# Side-chain replacements in a minibinder against a nucleotidyltransferase family protein

The target is a nucleotidyltransferase family protein from Lactobacillales, possibly just one domain of it: MKIAEQDILNQFTADKDLMTILTMIRSLQLKDSWLAAGSVRNFIWNYLSNQLGFDKETDVDVIFFDPAISYEETLKIETKLKENYPNYNWELKNQVYMHIHNPNTEPYRDSRDAMSKYPERCTAIGLRLLDNDQLELFAPLMV

The starting design is a 71-residue minibinder: NKLSKKEKEELEKELKERKKLFLAFFIKPDPEEYTEETVEKYFNALKDMNKEEGFDLSDEELRKVIKEAFQ

Here is the predicted structure of the unmutated complex.
């Protein structure tokens, strides 16, 4: 048996915290930006366990991909986000810089490429709120 | 009302089914690509995820998850 994707999308839209977070992320207008990793993974498990989907104690990992935004600028945006919305444990990361730890590795092409290469497979998942108010779920294959 | 042995066994079975559903969520198979190569790729990925999550699914149960995801 498997979960119908539409059922989980309906649960995302029904969660107040998750939709607030996704709306805040969209309002930043960062290129190729997603809610990723632990918050999305934990929501799915909690939903299957008949528990509250969003867990405020979990880091809110926000990713984006923009070569025009420096590491220092990213930190300033993150600081402002934390100051304006202190109820969430924001983490903001420009995926352009994540390959730097491995100089023989090709730069990522976009946020989907970066997520597909996350070392823990269950964290390779992303969610975003589009301009038309629809949700987009990206869960790359383990391949 | 206290839980009998049978009620405890049913709850454990339900938890195991939830673990299977959770792992199946991360598989997006092409329905027409049920091949030995594809199955082994998913099997290796599910073994990693089973360990990462601390789940207790057997290799046989993981292969069943893959089979059912293609149906």
């Amino acid at each position: 048996m498997k979960i119908a994707e539409q059922d989980i999308l309906n649960q995302f839209t029904a969660d107040k915290d998750l939709m607030t977070i996704l709306t805040m992320i969209r309002s930043l207008q960062l290129k190729d930006s997603w809610l990723a990793a632990g918050s999305v993974r934990n929501f799915i498990w909690n939903y299957l366990s008949n528990q509250l989907g969003f867990d405020k104690e979990t880091d809110v990992d926000v990713i984006f991909f923009d070569p025009a935004i420096s590491y220092e600028e990213t930190l300033k945006i993150e600081t402002k986000l934390k100051e304006n919305y202190p109820n969430y444990n924001w983490e903001l990361k420009n995926q352009v810089y994540m390959h730097i730890h491995n100089p023989n590795t090709e730069p990522y092409r976009d946020s989907r490429d970066a997520m597909s290469k996350y070392p823990e497979r269950c964290t390779a998942i992303g969610l975003r709120l589009l301009d038309n108010d629809q949700l987009e779920l990206f869960a790359p294959l383990m391949v | 009302n206290k839980l009998s042995k049978k009620e405890k066994e049913e709850l454990e079975k339900e938890l195991k089914e939830r673990k299977k559903l959770f792992l199946a969520f991360f598989i997006k198979p092409d329905p027409e690509e049920y091949t030995e190569e594809t199955v082994e790729k998913y099997f290796n990925a599910l073994k990693d995820m089973n360990k990462e999550e601390g789940f207790d699914l057997s290799d046989e149960e993981l292969r069943k998850v893959i089979k059912e995801a293609f149906q």

The binder's first helix lies against a largely hydrophobic patch around the target's I44, W45 and L48, presenting L15, R18, K19, L21, F22 and F25. Its second helix faces a more polar area, where binder D48 and E53 form salt bridges with target R121 and R41, respectively.

All structures and binding effects here come from computation, not experiment. Each variant is built on the baseline, the best design up to that point, and compared with it.

## K41V

K41, in the binder's second helix, only grazes V143 at the target's C-terminus. Carrying K41V, the binder is predicted to bind as before. The valine rests against target M142, but this small contact brings no evident gain, and we keep the starting design.

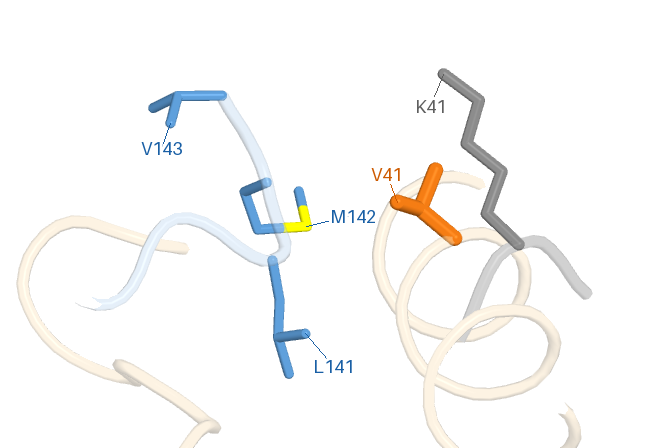
K41V beside target L141, M142 and V143, with the old side chain gray, the new one orange and target residues blue. These views use one predicted model apiece and draw its polar contacts as dashes; the description keeps to bonds found in a majority of the models.

## K19F

Binder K19 lies against target W45 from the first helix. Next to the baseline, the K19F variant is predicted to bind far worse. It has no reliable pose, so we cannot read off the cause. A flexible lysine can lay its aliphatic stem along an indole, and a rigid ring may not fit the same space.

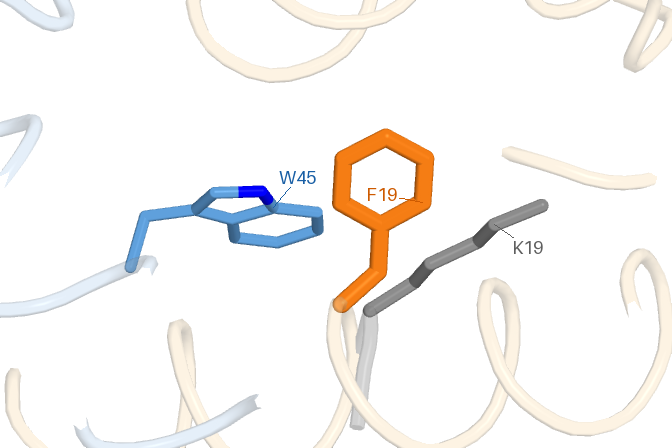
K19F with target W45.

## E68D

E68, in the binder's third helix, makes only glancing contact with target M1. Between the baseline and E68D, the prediction favors neither. The shorter aspartate holds no lasting contact with the target, which suggests that the original one contributes little.

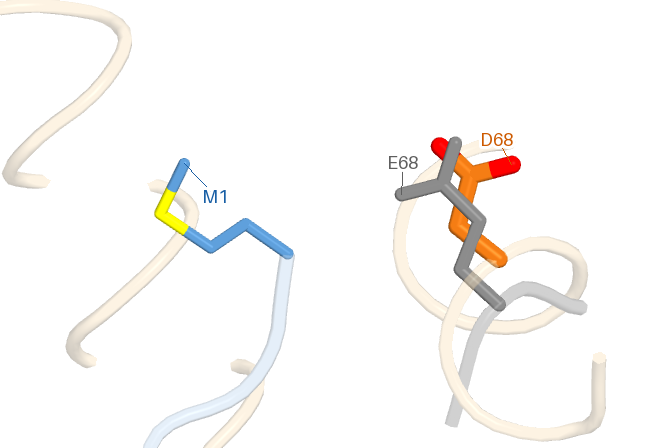
E68D with target M1.

## E52I+E53D

In the second helix, binder E52 packs against target E120 and hydrogen-bonds to the backbone of R121 and C122. Its neighbor E53 pairs with target R41 and touches C122. With E52I+E53D, the binder is expected to bind much less strongly, and no dependable pose emerges. Isoleucine cannot make side-chain hydrogen bonds, and aspartate may fall short of R41, but we cannot divide the blame between them.

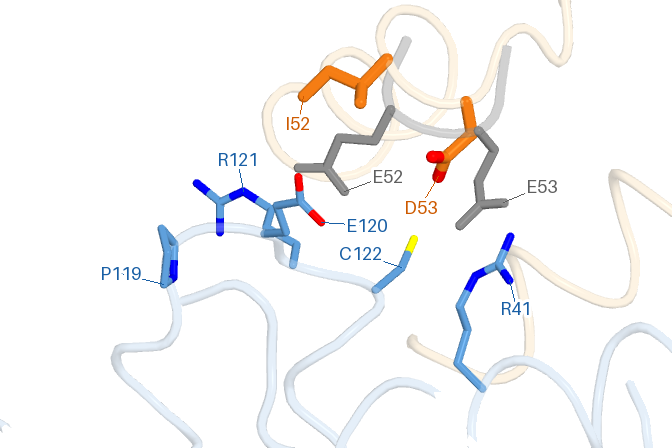
E52I+E53D laid onto the earlier design's pose, with target R41, P119, E120, R121 and C122.

## F55W

F55 reaches target W45 from the loop after the binder's second helix. With F55W, the modelled association seems to hold. The tryptophan packs against W45 too, so there appears to be room for a larger ring but no reward for it. The baseline stays.

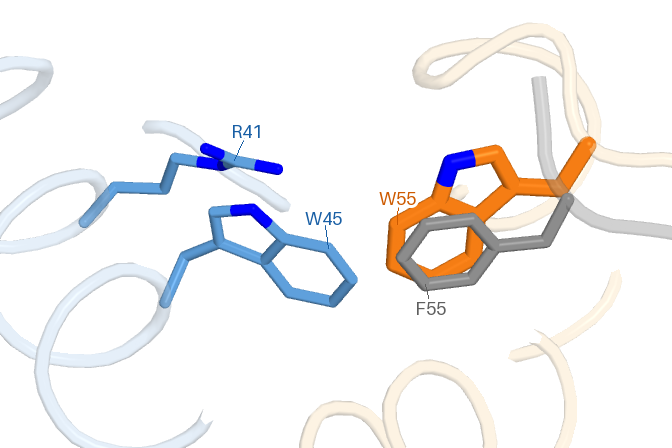
F55W with target R41 and W45.

## F22Y+I27F

Binder F22 sits in the middle of the first helix's contact surface, against target R41, I44, W45 and L48, while the loop residue I27 has no persistent target contact. Carrying F22Y+I27F, the binder is predicted to bind less readily. Its pose is uncertain. A hydroxyl in the greasy surroundings of position 22 is a plausible cause, although this pair cannot exclude an effect of I27F.

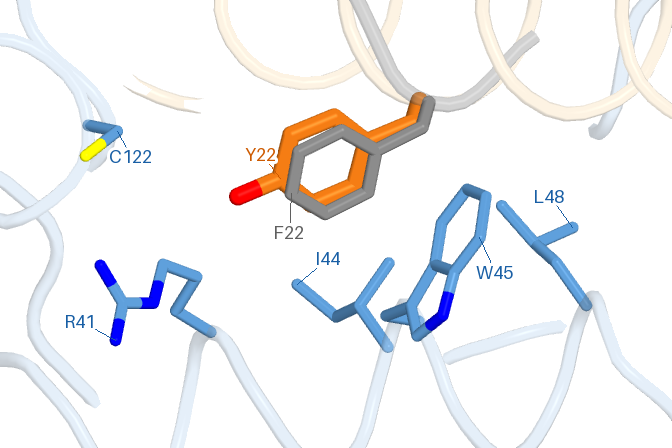
F22Y with target R41, I44, W45, L48 and C122.

## F22W

Here F22 alone changes, giving up the phenyl ring that lies among target R41, I44, W45 and L48. Relative to the baseline, F22W is predicted to bind far worse, and it cannot be placed with confidence. Tryptophan is still aromatic and largely hydrophobic, so the likely problem is its size and shape.

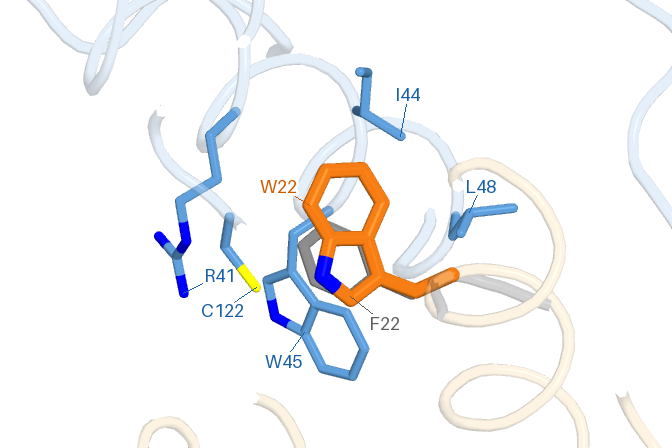
F22W laid onto the earlier design's pose, with target R41, I44, W45, L48 and C122.

## E52Q

Binder E52 lies against target E120 and hydrogen-bonds to the backbone of R121 and C122. Of the baseline and E52Q, the better predicted binder is the variant, which becomes the new baseline.

The glutamine still packs against E120, but its hydrogen bonds now go to the backbone of P119 and R121, and binder F22 gains contact with target C122. An amide can donate as well as accept hydrogen bonds, and it removes a negative charge beside E120. Both features probably suit this loop.

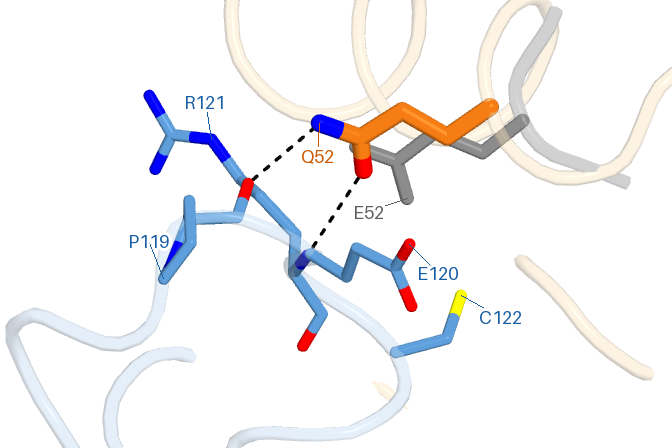
E52Q with target P119, E120, R121 and C122.

## E53R

Binder E53 forms the salt bridge with target R41 and rests on C122. Given E53R, the binder is expected to bind less strongly. The arginine keeps the C122 contact but puts a positive charge close to R41, so repulsion presumably takes the place of attraction. E53 stays.

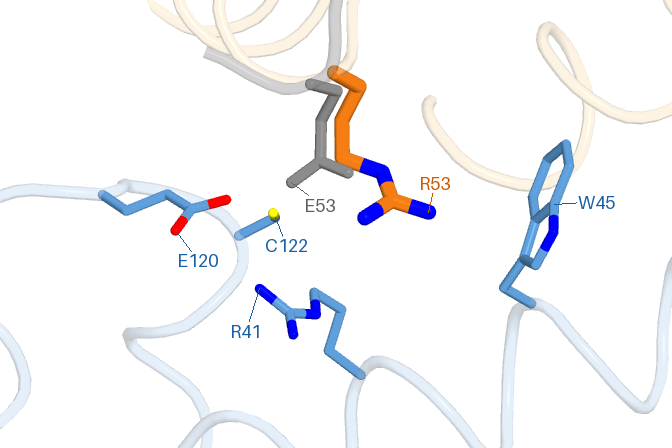
E53R with target R41, W45, E120 and C122.

## P29D

P29, in the loop after the binder's first helix, just brushes target K2. With P29D, predicted binding seems unchanged. The aspartate forms a salt bridge with K2, while binder A45 loses its packing against target R121. These may offset each other, or an ion pair at the rim may be worth little in water. We do not carry it forward.

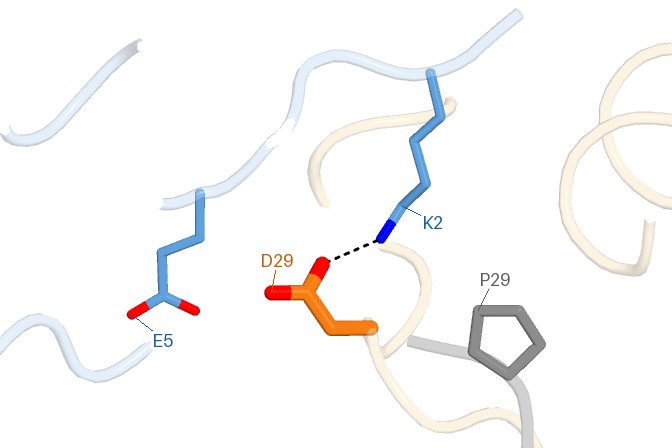
P29D with target K2 and E5, the old binder laid onto the new pose.

## F22W on the E52Q background

In the current baseline, binder F22 touches target C122 as well as R41, I44, W45 and L48. Carrying F22W, this binder is predicted to bind far less readily. Again there is no trustworthy pose, and seeing this on both backgrounds supports the idea that an indole does not fit the pocket.

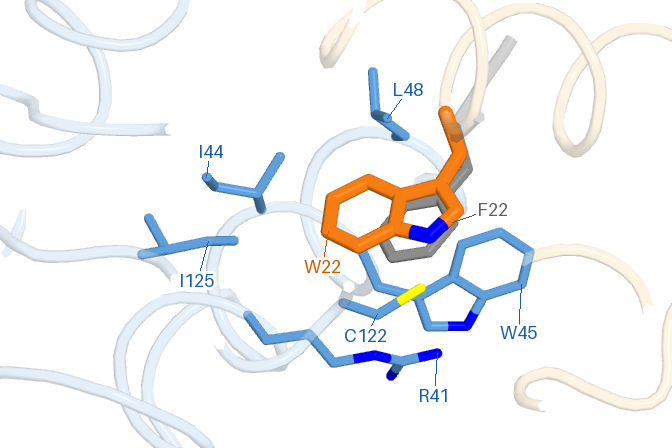
F22W with target R41, I44, W45, L48, C122 and I125.

## L21W

From the first helix, binder L21 packs against the target's N-terminal M1, K2 and I3, and against L48. Compared with the baseline, L21W is predicted to bind much worse. The tryptophan only skims I3 and L48, and binder Q52 loses its packing against target E120. The larger side chain makes less contact, probably because it cannot settle where leucine does and disturbs the seating of the binder.

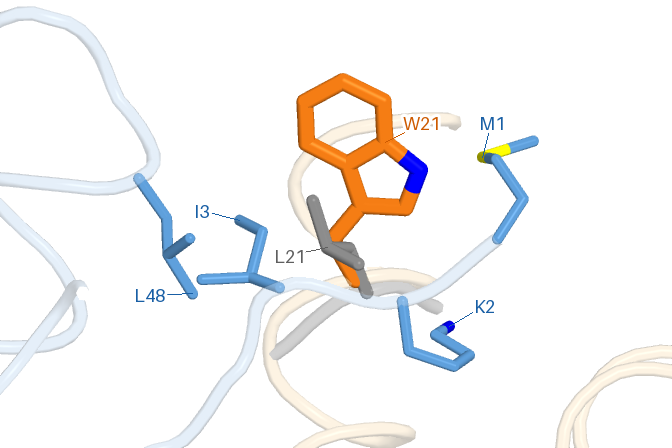
L21W with target M1, K2, I3 and L48.

## F22Y

This replacement adds just a hydroxyl to binder F22, whose ring meets target R41, I44, W45, L48 and C122. Between the baseline and F22Y, the prediction favors the baseline by a wide margin. The tyrosine keeps I44, W45 and L48 but loses R41 and C122, and binder F26 also comes away from C122. Taken with F22W, this suggests a pocket with little tolerance for extra bulk or polarity.

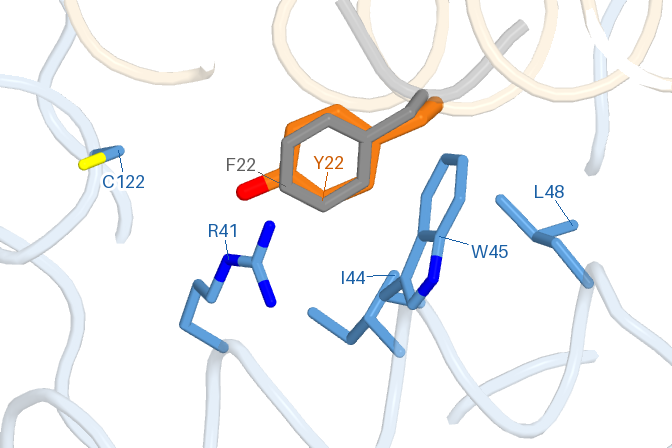
F22Y with target R41, I44, W45, L48 and C122.

## A45S

Binder A45, in the second helix, packs against target R121 and L141. With A45S, the binder is expected to bind about as strongly. The serine hydrogen-bonds to R121, but the packing against L141 goes, as does that of binder Q52 against target E120. It looks like an even trade, and the baseline stands.

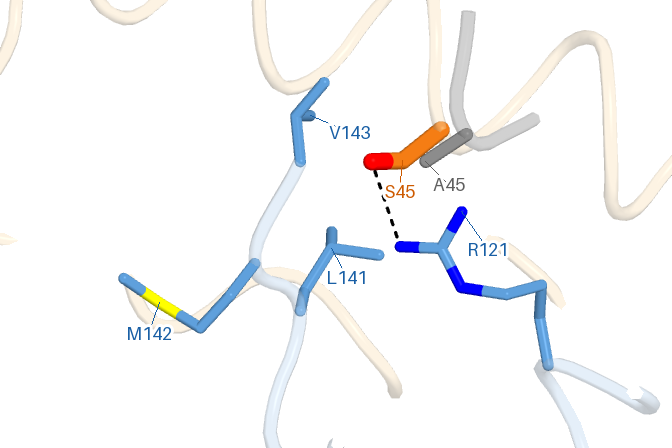
A45S with target R121, L141, M142 and V143.

## Y42F

Binder Y42, also in the second helix, hydrogen-bonds to the backbone of target L141. With Y42F, the modelled association seems to improve, and we adopt this variant as the baseline.

The phenylalanine packs against L141 instead. Nearby, binder F26 gains contact with target I125, I27 packs against L141, and K28 makes a main-chain hydrogen bond with L141, although A45 loses its packing against R121. Removing the hydroxyl may free the target's C-terminal segment to lie along the binder's loop, which would more than repay the lost hydrogen bond.

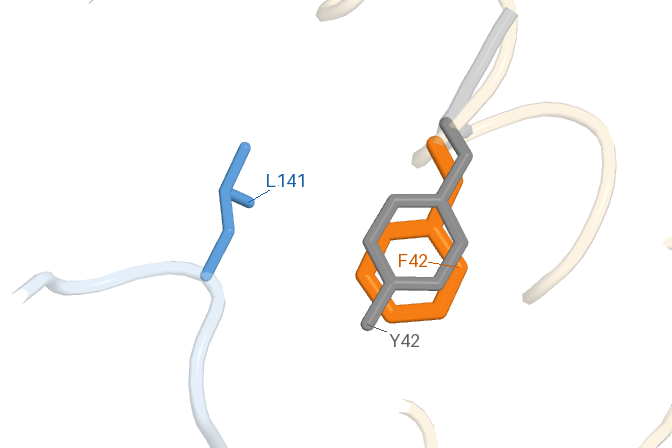
Y42F with target L141.

## A45E+D48E

Binder A45 now makes only light contact with target R121 and L141, while D48, a helical turn away, forms a salt bridge with R121. Carrying A45E+D48E, the binder is predicted to bind more readily, and both replacements enter the baseline.

E45 packs against R121 and L141 and takes over the salt bridge, while E48 packs against R121. Glutamate's longer stem probably allows packing and charge pairing together. Since the replacements arrive as a pair, neither can claim the gain alone.

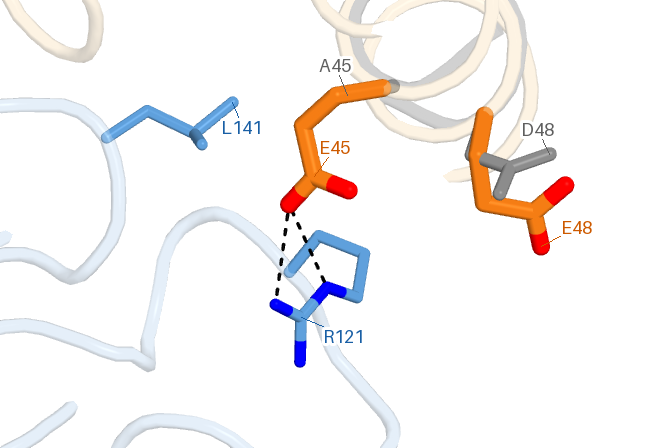
A45E+D48E with target R121 and L141.

## P29G+E68D

In this baseline, the binder's loop residue P29 has no stable target contact, and E68 only grazes target M1. Next to the baseline, P29G+E68D is predicted to bind worse, so it is set aside.

G29 brushes target V143, D68 brushes K2, and binder K28 gains a main-chain hydrogen bond with V143. These contacts do not explain the loss. E68D alone was neutral on the starting design, which makes a looser glycine loop a reasonable suspect, but P29G is not tested by itself.

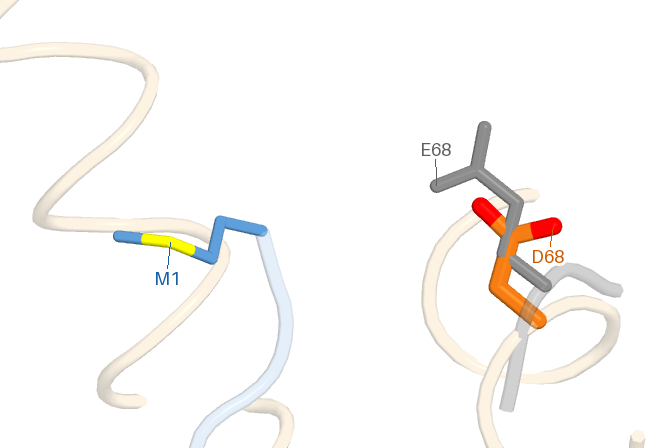
E68D with target M1.

## The resulting design

The best design carries Y42F+A45E+D48E+E52Q: NKLSKKEKEELEKELKERKKLFLAFFIKPDPEEYTEETVEKFFNELKEMNKQEGFDLSDEELRKVIKEAFQ

It is predicted to bind far better than the starting design, with a confidently modelled interface. All the retained replacements lie in the second helix.

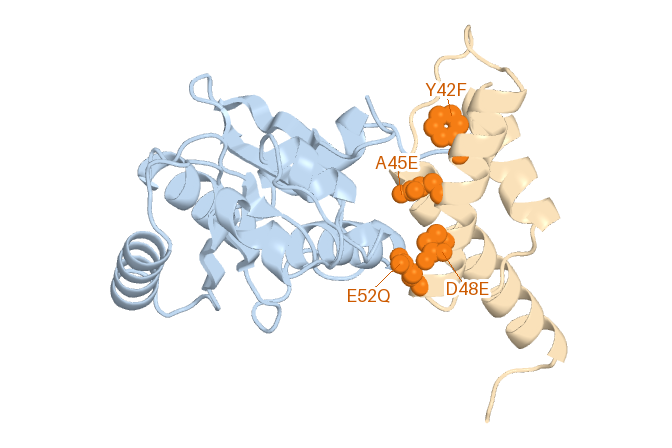
The whole final complex, with the target pale blue, the binder pale orange and the side chains that differ from the start as orange spheres.

## What the target wants from a binder

Around target I44, W45 and L48, the predictions favor closely fitted hydrophobic side chains: phenylalanine at binder position 22 and leucine at 21, with K19 lying along W45. Binder L15, R18, F25 and F26 extend this surface, though they are not varied here. The replacements to avoid are tryptophan at 21 or 22, tyrosine at 22 and phenylalanine at 19.

Along the second helix, the predictions favor complementary polar chemistry: glutamate at binder position 53 for target R41, glutamates at 45 and 48 together for R121, and glutamine at 52 for the backbone of the P119–R121 loop. A positive charge at 53 and the E52I+E53D combination are both disfavored. Against target L141, phenylalanine at binder position 42 is preferred to tyrosine, with the loop residues I27 and K28 alongside.

The margins are more tolerant, with K41V, F55W, P29D and E68D each making little predicted difference, although P29G+E68D is best avoided. An added contact there is not in itself enough to improve predicted binding.